# Shaping a minibinder for a HicA family toxin

The target was a HicA family protein, the toxin of an addiction module, with this sequence: MGRLAGFSYKEIIKILKSFGFVFHRQAAGRHEIWFNPDTNRYTTIPNHSGDMPEGTLRAILRQAGISPDEFLERS

The starting design was a 76-residue minibinder: DFDYYFENLSEEAVEEFFKAFKNTPYSEIGKIYKKKIKKALKKDDKELVSELFSDLLAEVNNEEIFEAFLDVADKQ

Predicted complex (target, then binder):
């Protein structure tokens, strides 16, 4: 069972904002680039309906510099 | 999404993506990862390809590199 399963785009951006991420710009496809000015890190997020695939969320967090534990603590 | 894109880039898309590393501070790490990714693609080792791209994007973590990756992925 995946610990990062069942999160929507809306839930993910709410949590990323709590870490200091802000929307930066629209990118190719339905992907958005988000930026954290406190850490100088970027991450990319697809904006689509439904649950985010676990692998995609794991990549979003790895790029954001957020551990799964940190993410789940604020979910 | 990322898992799908990471696993399914063509060798042509990989060549195009790594052009974004030229004339950047990331040129040497780009050469290393390009070689590893192309080798993994030849073996059809989709999990390794995905892991290598994810590690590279996290380690470099650069807006223009992310944009280049998304551009090549979207065009396929």
């Amino acid at each position: 069972m995946g610990r990062l399963a069942g999160f929507s785009y809306k839930e993910i951006i709410k949590i990323l904002k709590s870490f200091g991420f802000v929307f930066h710009r629209q990118a190719a496809g339905r992907h958005e680039i988000w930026f954290n000015p406190d850490t100088n890190r970027y991450t990319t997020i697809p904006n689509h309906s439904g649950d985010m695939p676990e692998g995609t969320l794991r990549a979003i967090l790895r790029q954001a510099g957020i551990s799964p534990d940190e993410f789940l603590e604020r979910s | 999404d990322f898992d799908y894109y990471f696993e399914n880039l063509s060798e042509e898309a990989v060549e195009e993506f790594f052009k974004a590393f030229k004339n950047t501070p990331y040129s040497e790490i780009g050469k290393i990862y390009k070689k590893k990714i192309k080798k993994a693609l030849k073996k059809d080792d989709k999990e390794l390809v995905s892991e290598l791209f994810s590690d590279l994007l996290a380690e470099v973590n650069n807006e223009e590199i992310f944009e280049a990756f998304l551009d090549v992925a979207d065009k396929q």

The site spanned two kinds of surface. The target's strands displayed H31, I33, Y42 and T44, with the positively charged R25 and R41 nearby, while a helix contributed G55, T56, A59, R62 and Q63. The binder met them with its N-terminal loop, its third and fourth helices, and the loop joining those helices.

Every structure and outcome here came from computing and comparing models of the complex, and none was measured. Each variant was made from the working design, meaning the best binder so far, and judged against it.

## 1. S54->W and L70->Q

Within the binder, S54->W and L70->Q together sharply decreased predicted affinity. S54, on helix 3, had only grazed target A59 and R62, while L70, on helix 4, had rested against target H31 and T44. The variant could not be placed reliably on the target. Crowding by tryptophan or the loss of leucine's nonpolar surface could each have been responsible.

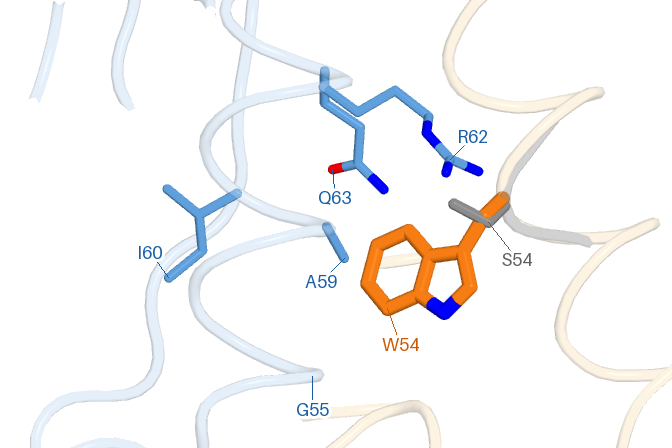
S54->W near target A59, R62 and Q63, with the variant laid onto the earlier pose, the old side chain gray, the new one orange and target residues blue. Each close-up shows one of several predicted models, with close polar atoms joined by dashes; the discussion ignores those that don't recur across predictions.

## 2. F66->W

In our computational screen, F66->W was predicted to weaken binding greatly. On helix 4, F66 had nestled among target Y42, T43, T44 and Q63. With tryptophan there, no convincing complex emerged, suggesting that the larger double ring did not fit this space.

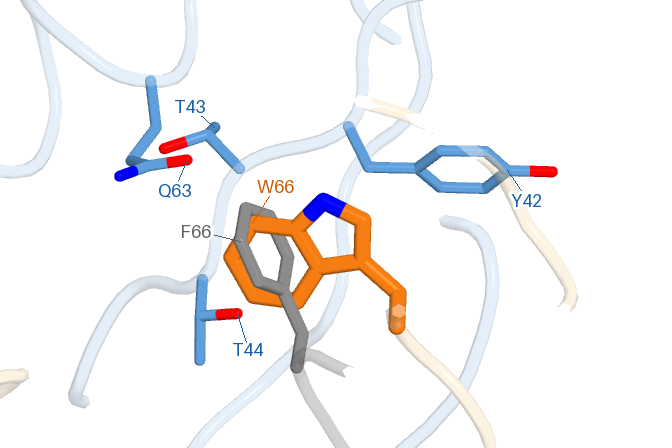
F66->W beside target Y42, T43, T44 and Q63.

## 3. D44->G

Predicted affinity with D44->G showed a large improvement over the working design. This binder loop position had no stable contact with the target before or after. Elsewhere, binder N61 moved a hydrogen bond from the backbone of target Q63 to that of N40, binder D74 gained one to the backbone of target G29, and binder F66 lost touch with target T43.

Glycine may have let the loop turn more easily, but the contacts did not explain so large a gain. The change was carried forward.

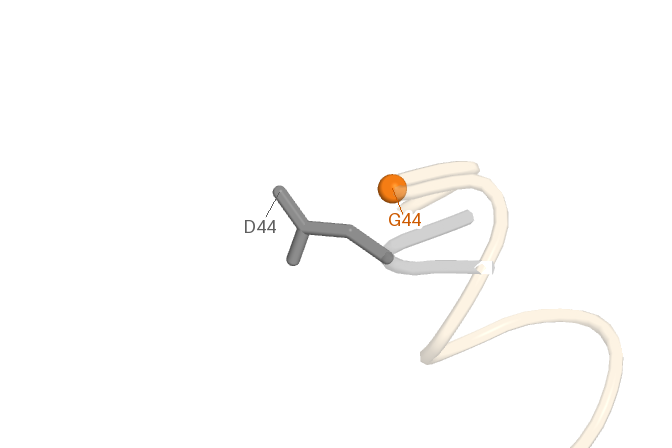
D44->G, with no target residue close enough to be drawn.

## 4. A58->S and L70->K

Combining A58->S with L70->K greatly decreased the binder's modelled affinity. A58, on helix 3, had tucked against target R62 and Q63 while its backbone hydrogen-bonded to target R41. The variant had no dependable bound arrangement. Both changes put polar groups where nonpolar ones had packed, and lysine brought positive charge to an arginine-rich site, but their effects could not be separated.

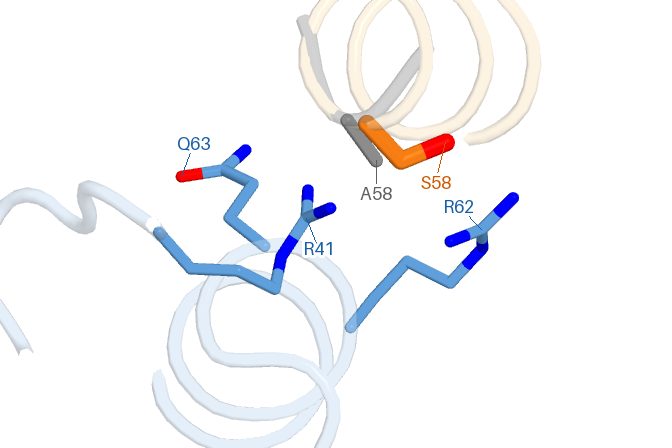
A58->S near target R41, R62 and Q63, with the variant laid onto the earlier pose.

## 5. L70->F

L70->F was predicted to weaken binding. Phenylalanine touched target H31 and T44 just as leucine had, but other contacts shifted: binder L57 and A58 both lost their packing against target Q63, while binder F66 regained target T43. The rigid ring may have nudged the binder into a poorer fit.

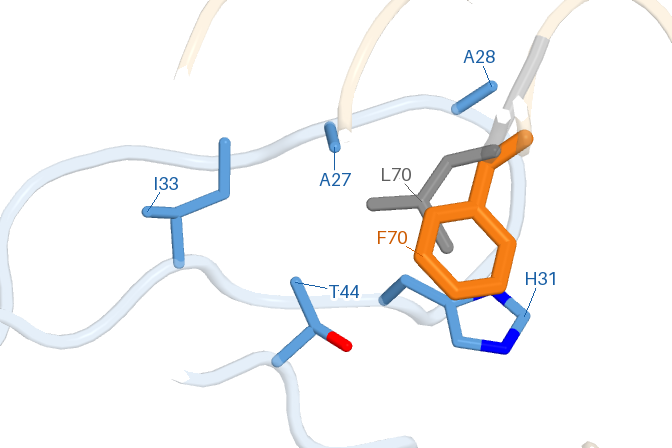
L70->F among target A27, H31, I33 and T44.

## 6. F2->M

With F2->M, computed affinity declined from that of the working design. F2, in the N-terminal loop, had brushed target P53 and T56. Methionine settled against T56, while binder D74 lost its hydrogen bond to target G29. The local contacts offered no clear reason for the decline.

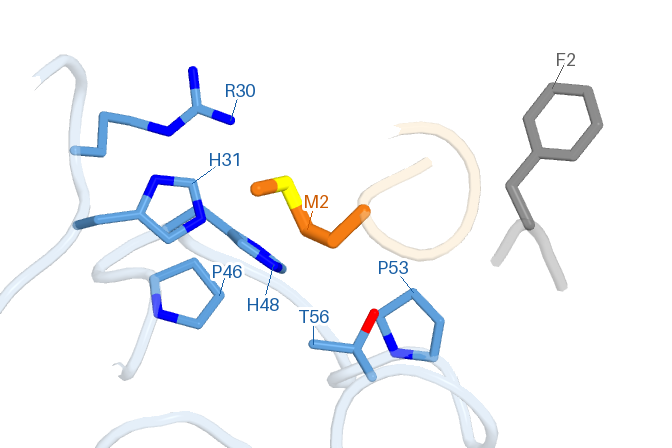
F2->M near target H31, P53 and T56, with the old binder laid onto the new pose.

## 7. Y5->E and F66->M

Together, Y5->E and F66->M increased the binder's predicted affinity. In the N-terminal loop, Y5 had leaned on target H31, whereas glutamate found no lasting partner. M66 kept phenylalanine's contacts with target Y42, T44 and Q63 and added T43. The hydrogen bonds of binder N61 and D74 reverted to their starting pattern.

Flexible methionine plausibly followed this surface better than a ring, although neither change was tested alone. Both joined the working design.

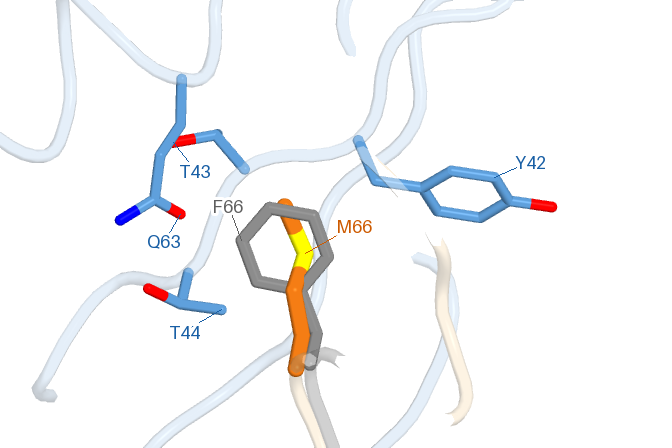
F66->M beside target Y42, T43, T44 and Q63.

## 8. M66->R and D74->N

Our screen predicted weaker binding for M66->R with D74->N. Arginine reached target I33 and formed hydrogen bonds to T44, Q63 and the backbone of Y42. Farther along helix 4, N74 kept aspartate's contact with target A28 and added a hydrogen bond to the backbone of target G29.

Extra hydrogen bonds need not help, because polar groups give up water to make them. The cost of burying a charge where methionine had packed was one possible explanation.

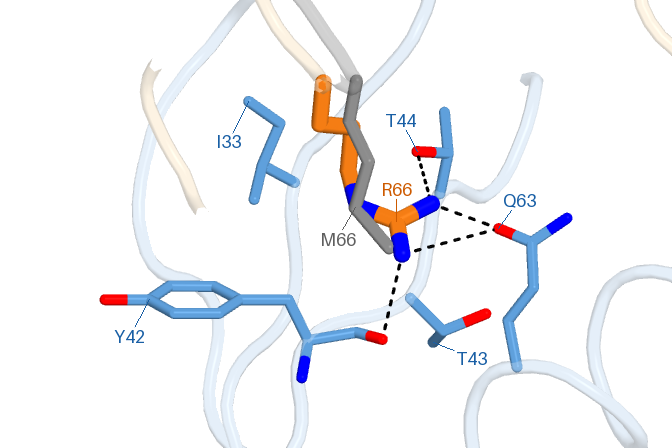
M66->R among target I33, Y42, T44 and Q63.

## 9. E63->L and L70->W

For E63->L with L70->W, predicted affinity showed no real departure from the working design. On helix 4, L63 gave up glutamate's hydrogen bond to target H24 and salt bridge to R25, but still lay against both and Y42, and added I33. W70 retained target H31 and T44, reached A27 and hydrogen-bonded to T44, which binder M66 no longer touched. Gains and losses may have cancelled, and neither change was kept.

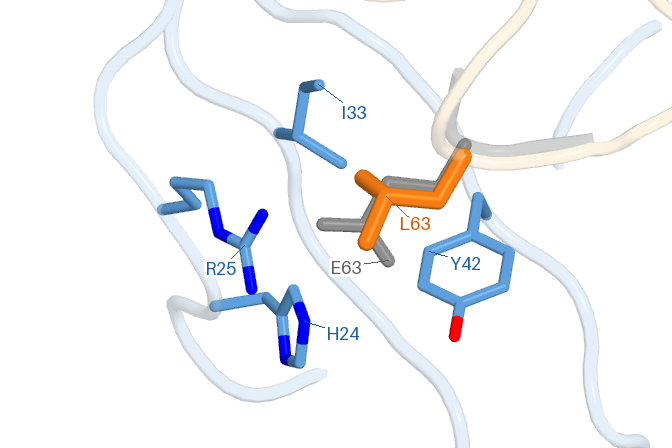
E63->L beside target H24, R25, I33 and Y42.

## 10. L70->N

On its own, L70->N greatly decreased the binder's expected affinity. Asparagine stayed against target H31 but replaced leucine's packing on target T44 with a hydrogen bond, and binder M66 also lost T44. This patch seemed to need nonpolar cover, a reading consistent with the earlier glutamine and lysine variants.

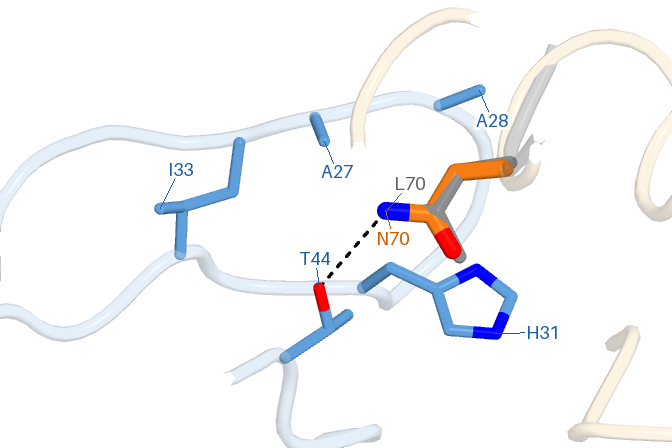
L70->N among target A27, H31, I33 and T44.

## 11. F2->Y and E5->Y

F2->Y with E5->Y was predicted to leave binding essentially unchanged. Y2 lay against target G55 instead of skimming P53 and T56. The restored tyrosine at binder position 5, like the glutamate it replaced, made no persistent contact. The working design stayed as it was.

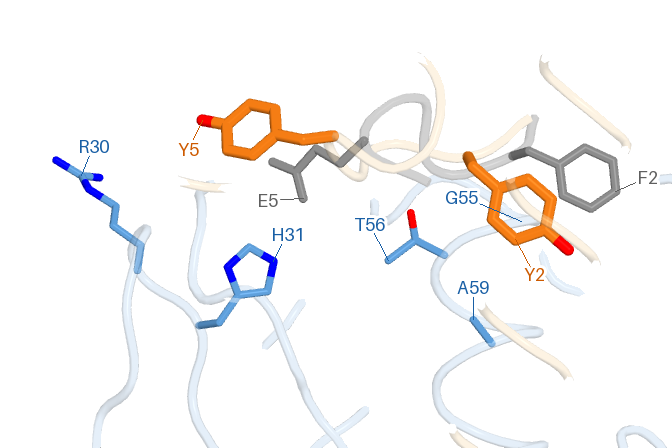
F2->Y and E5->Y near target H31, G55 and T56.

## 12. L57->S

Modelled affinity after L57->S fell far below that of the working design. L57, on helix 3, had contacted target Q63, and the serine variant yielded no trustworthy pose. That contact alone seemed too modest to explain the drop, so leucine may also have supported the binder's own fold.

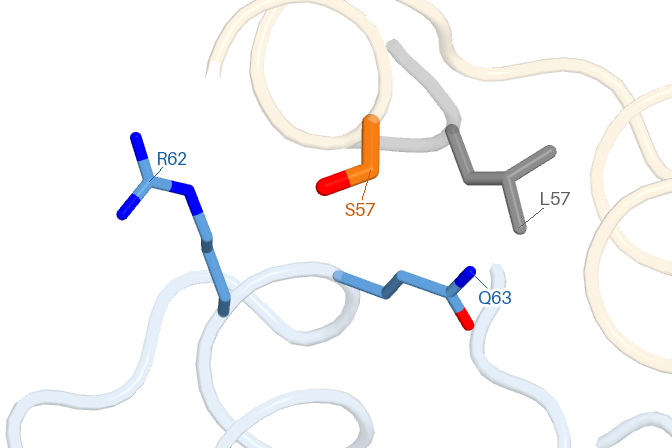
L57->S near target R62 and Q63.

## 13. D1->S and N61->W

The D1->S and N61->W changes sharply decreased predicted affinity. Binder D1 had touched target P53. N61, in the loop between helices 3 and 4, had lain against target R41 and hydrogen-bonded to the backbones of target Y42 and Q63.

The variant's position on the target was left uncertain. Bulky tryptophan cannot reproduce asparagine's compact donor and acceptor pair, which made it the likelier cause, though an unproven one.

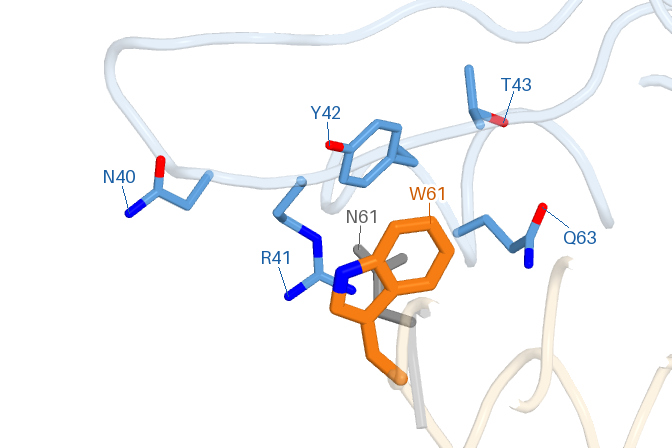
N61->W among target N40, R41, Y42 and Q63.

## 14. D55->E

In our screen, D55->E was predicted to strengthen binding. On helix 3, D55 had formed a salt bridge with target R62. The longer glutamate hardly met that arginine, and binder E51 took over the bridge. Binder N61 also gained packing against target Y42, while binder L57 lost target Q63. The benefit was perhaps indirect, through a better-placed charge pair, and E55 was carried forward.

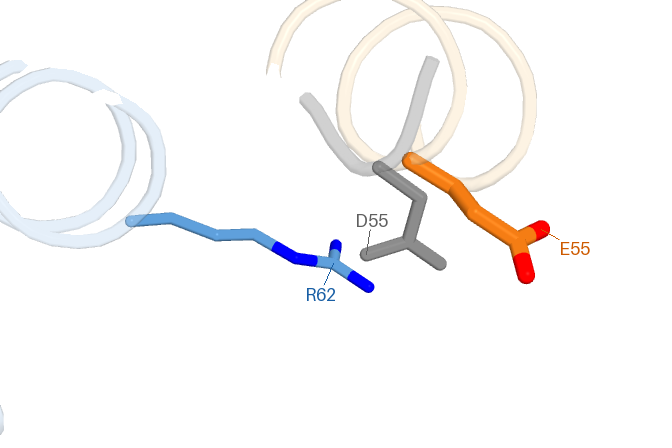
D55->E beside target R62.

## 15. D1->E and A58->G

With D1->E and A58->G, computed affinity declined steeply. The binder's first residue exchanged its contact with target P53 for a backbone-to-backbone hydrogen bond with target G55. G58 preserved the backbone bond to target R41 but lost alanine's packing against R62. Removing the methyl group may have both left a gap and loosened helix 3, though that change was not isolated.

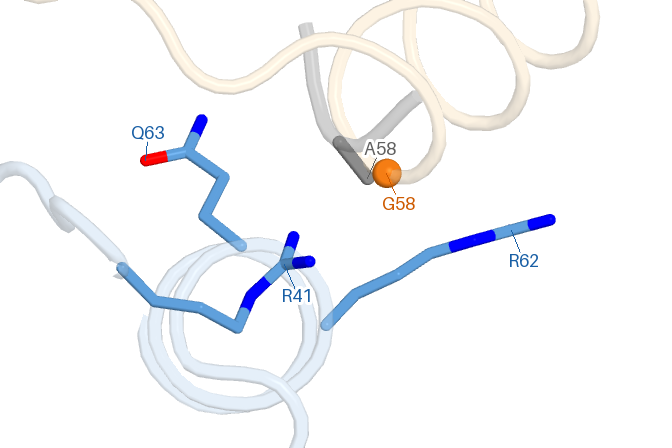
A58->G near target R41, R62 and Q63.

## 16. S54->Q and E63->P

Within the binder, S54->Q and E63->P increased predicted affinity. Q54 lost serine's hydrogen bond to target R62 and only grazed A59 and R62. P63 gave up glutamate's contacts with target H24 and R25 and sat against I33 and Y42, while binder E64 took over the salt bridge to R25.

Proline often suits the start of a helix, and here its ring also met a nonpolar surface. That may have accounted for the gain, but the changes came as a pair, and both were kept.

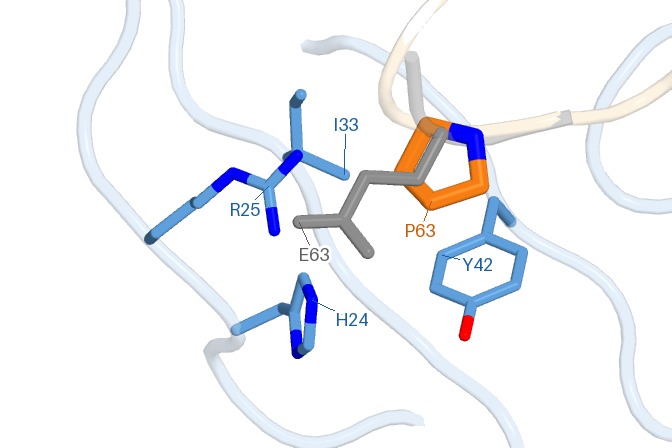
E63->P beside target H24, R25, I33 and Y42.

## 17. D1->L and A58->D

D1->L with A58->D was predicted to weaken binding. D58 formed salt bridges with target R41 and R62 but lost alanine's backbone bond to R41. L1 lost the backbone bond to target G55 and only brushed T56. Nearby, binder F2 gained target H31, but binder D3 let go of target P46 and H48, and binder F6 of target A59. The new charge pairs apparently did not repay these losses.

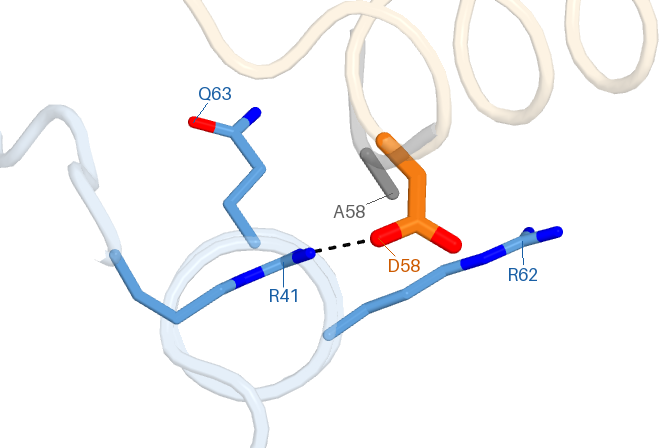
A58->D near target R41, R62 and Q63.

## 18. F2->T

Predicted affinity with F2->T stayed about level with the working design. Threonine kept phenylalanine's contact with target G55 and added T56, suggesting that an aromatic ring was dispensable here by this stage. The change was not adopted.

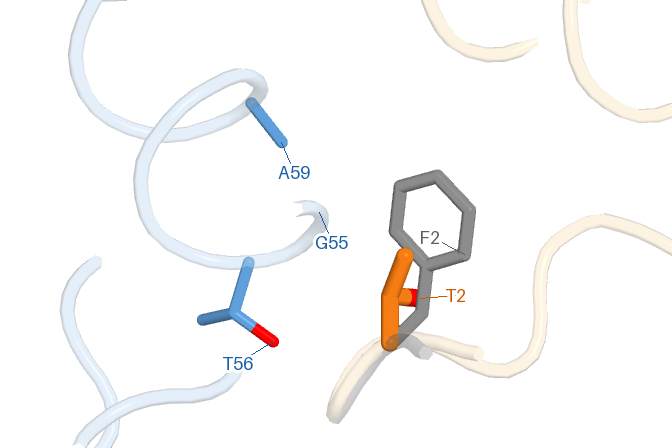
F2->T near target G55, T56 and A59.

## The final design

The best design overall came from variant 16 and carried Y5->E, D44->G, S54->Q, D55->E, E63->P and F66->M. It was predicted to bind far better than the start, with a confidently modelled interface.

Its sequence was: DFDYEFENLSEEAVEEFFKAFKNTPYSEIGKIYKKKIKKALKKGDKELVSELFQELLAEVNNPEIMEAFLDVADKQ

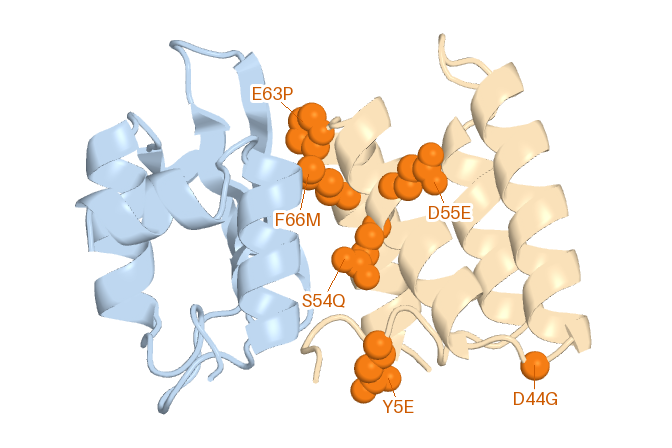
The whole final complex, with the target pale blue, the binder pale orange and side chains that differ from the start shown as orange spheres.

## What this target wants from a binder

The predictions favored nonpolar side chains of moderate size against the target's strands: binder L70 on target H31 and T44, binder M66 on target Y42, T44 and Q63, and binder P63 on target I33 and Y42. Beside these, they favored keeping the binder's leucine at 57, a small alanine at 58, and an asparagine at 61 to hydrogen-bond with the target backbone.

Around that core, acidic side chains met the target's arginines, with binder E51 pairing with R62 and binder E64 and E67 with R25. In the N-terminal loop, binder D3 hydrogen-bonded to target H48 and T56, and binder Y4 to target T44, although neither was varied. Glycine at binder position 44 and glutamate at 55 helped despite little or no direct contact.

On the binder, the predictions argued most directly against tryptophan at 66, serine at 57, asparagine or phenylalanine at 70, and methionine at 2. Paired changes also cast doubt on glutamine or lysine at 70, arginine at 66, tryptophan at 61, and serine, glycine or aspartate at 58. Overall, they favored preserving snug nonpolar packing over trading it for extra hydrogen bonds or salt bridges.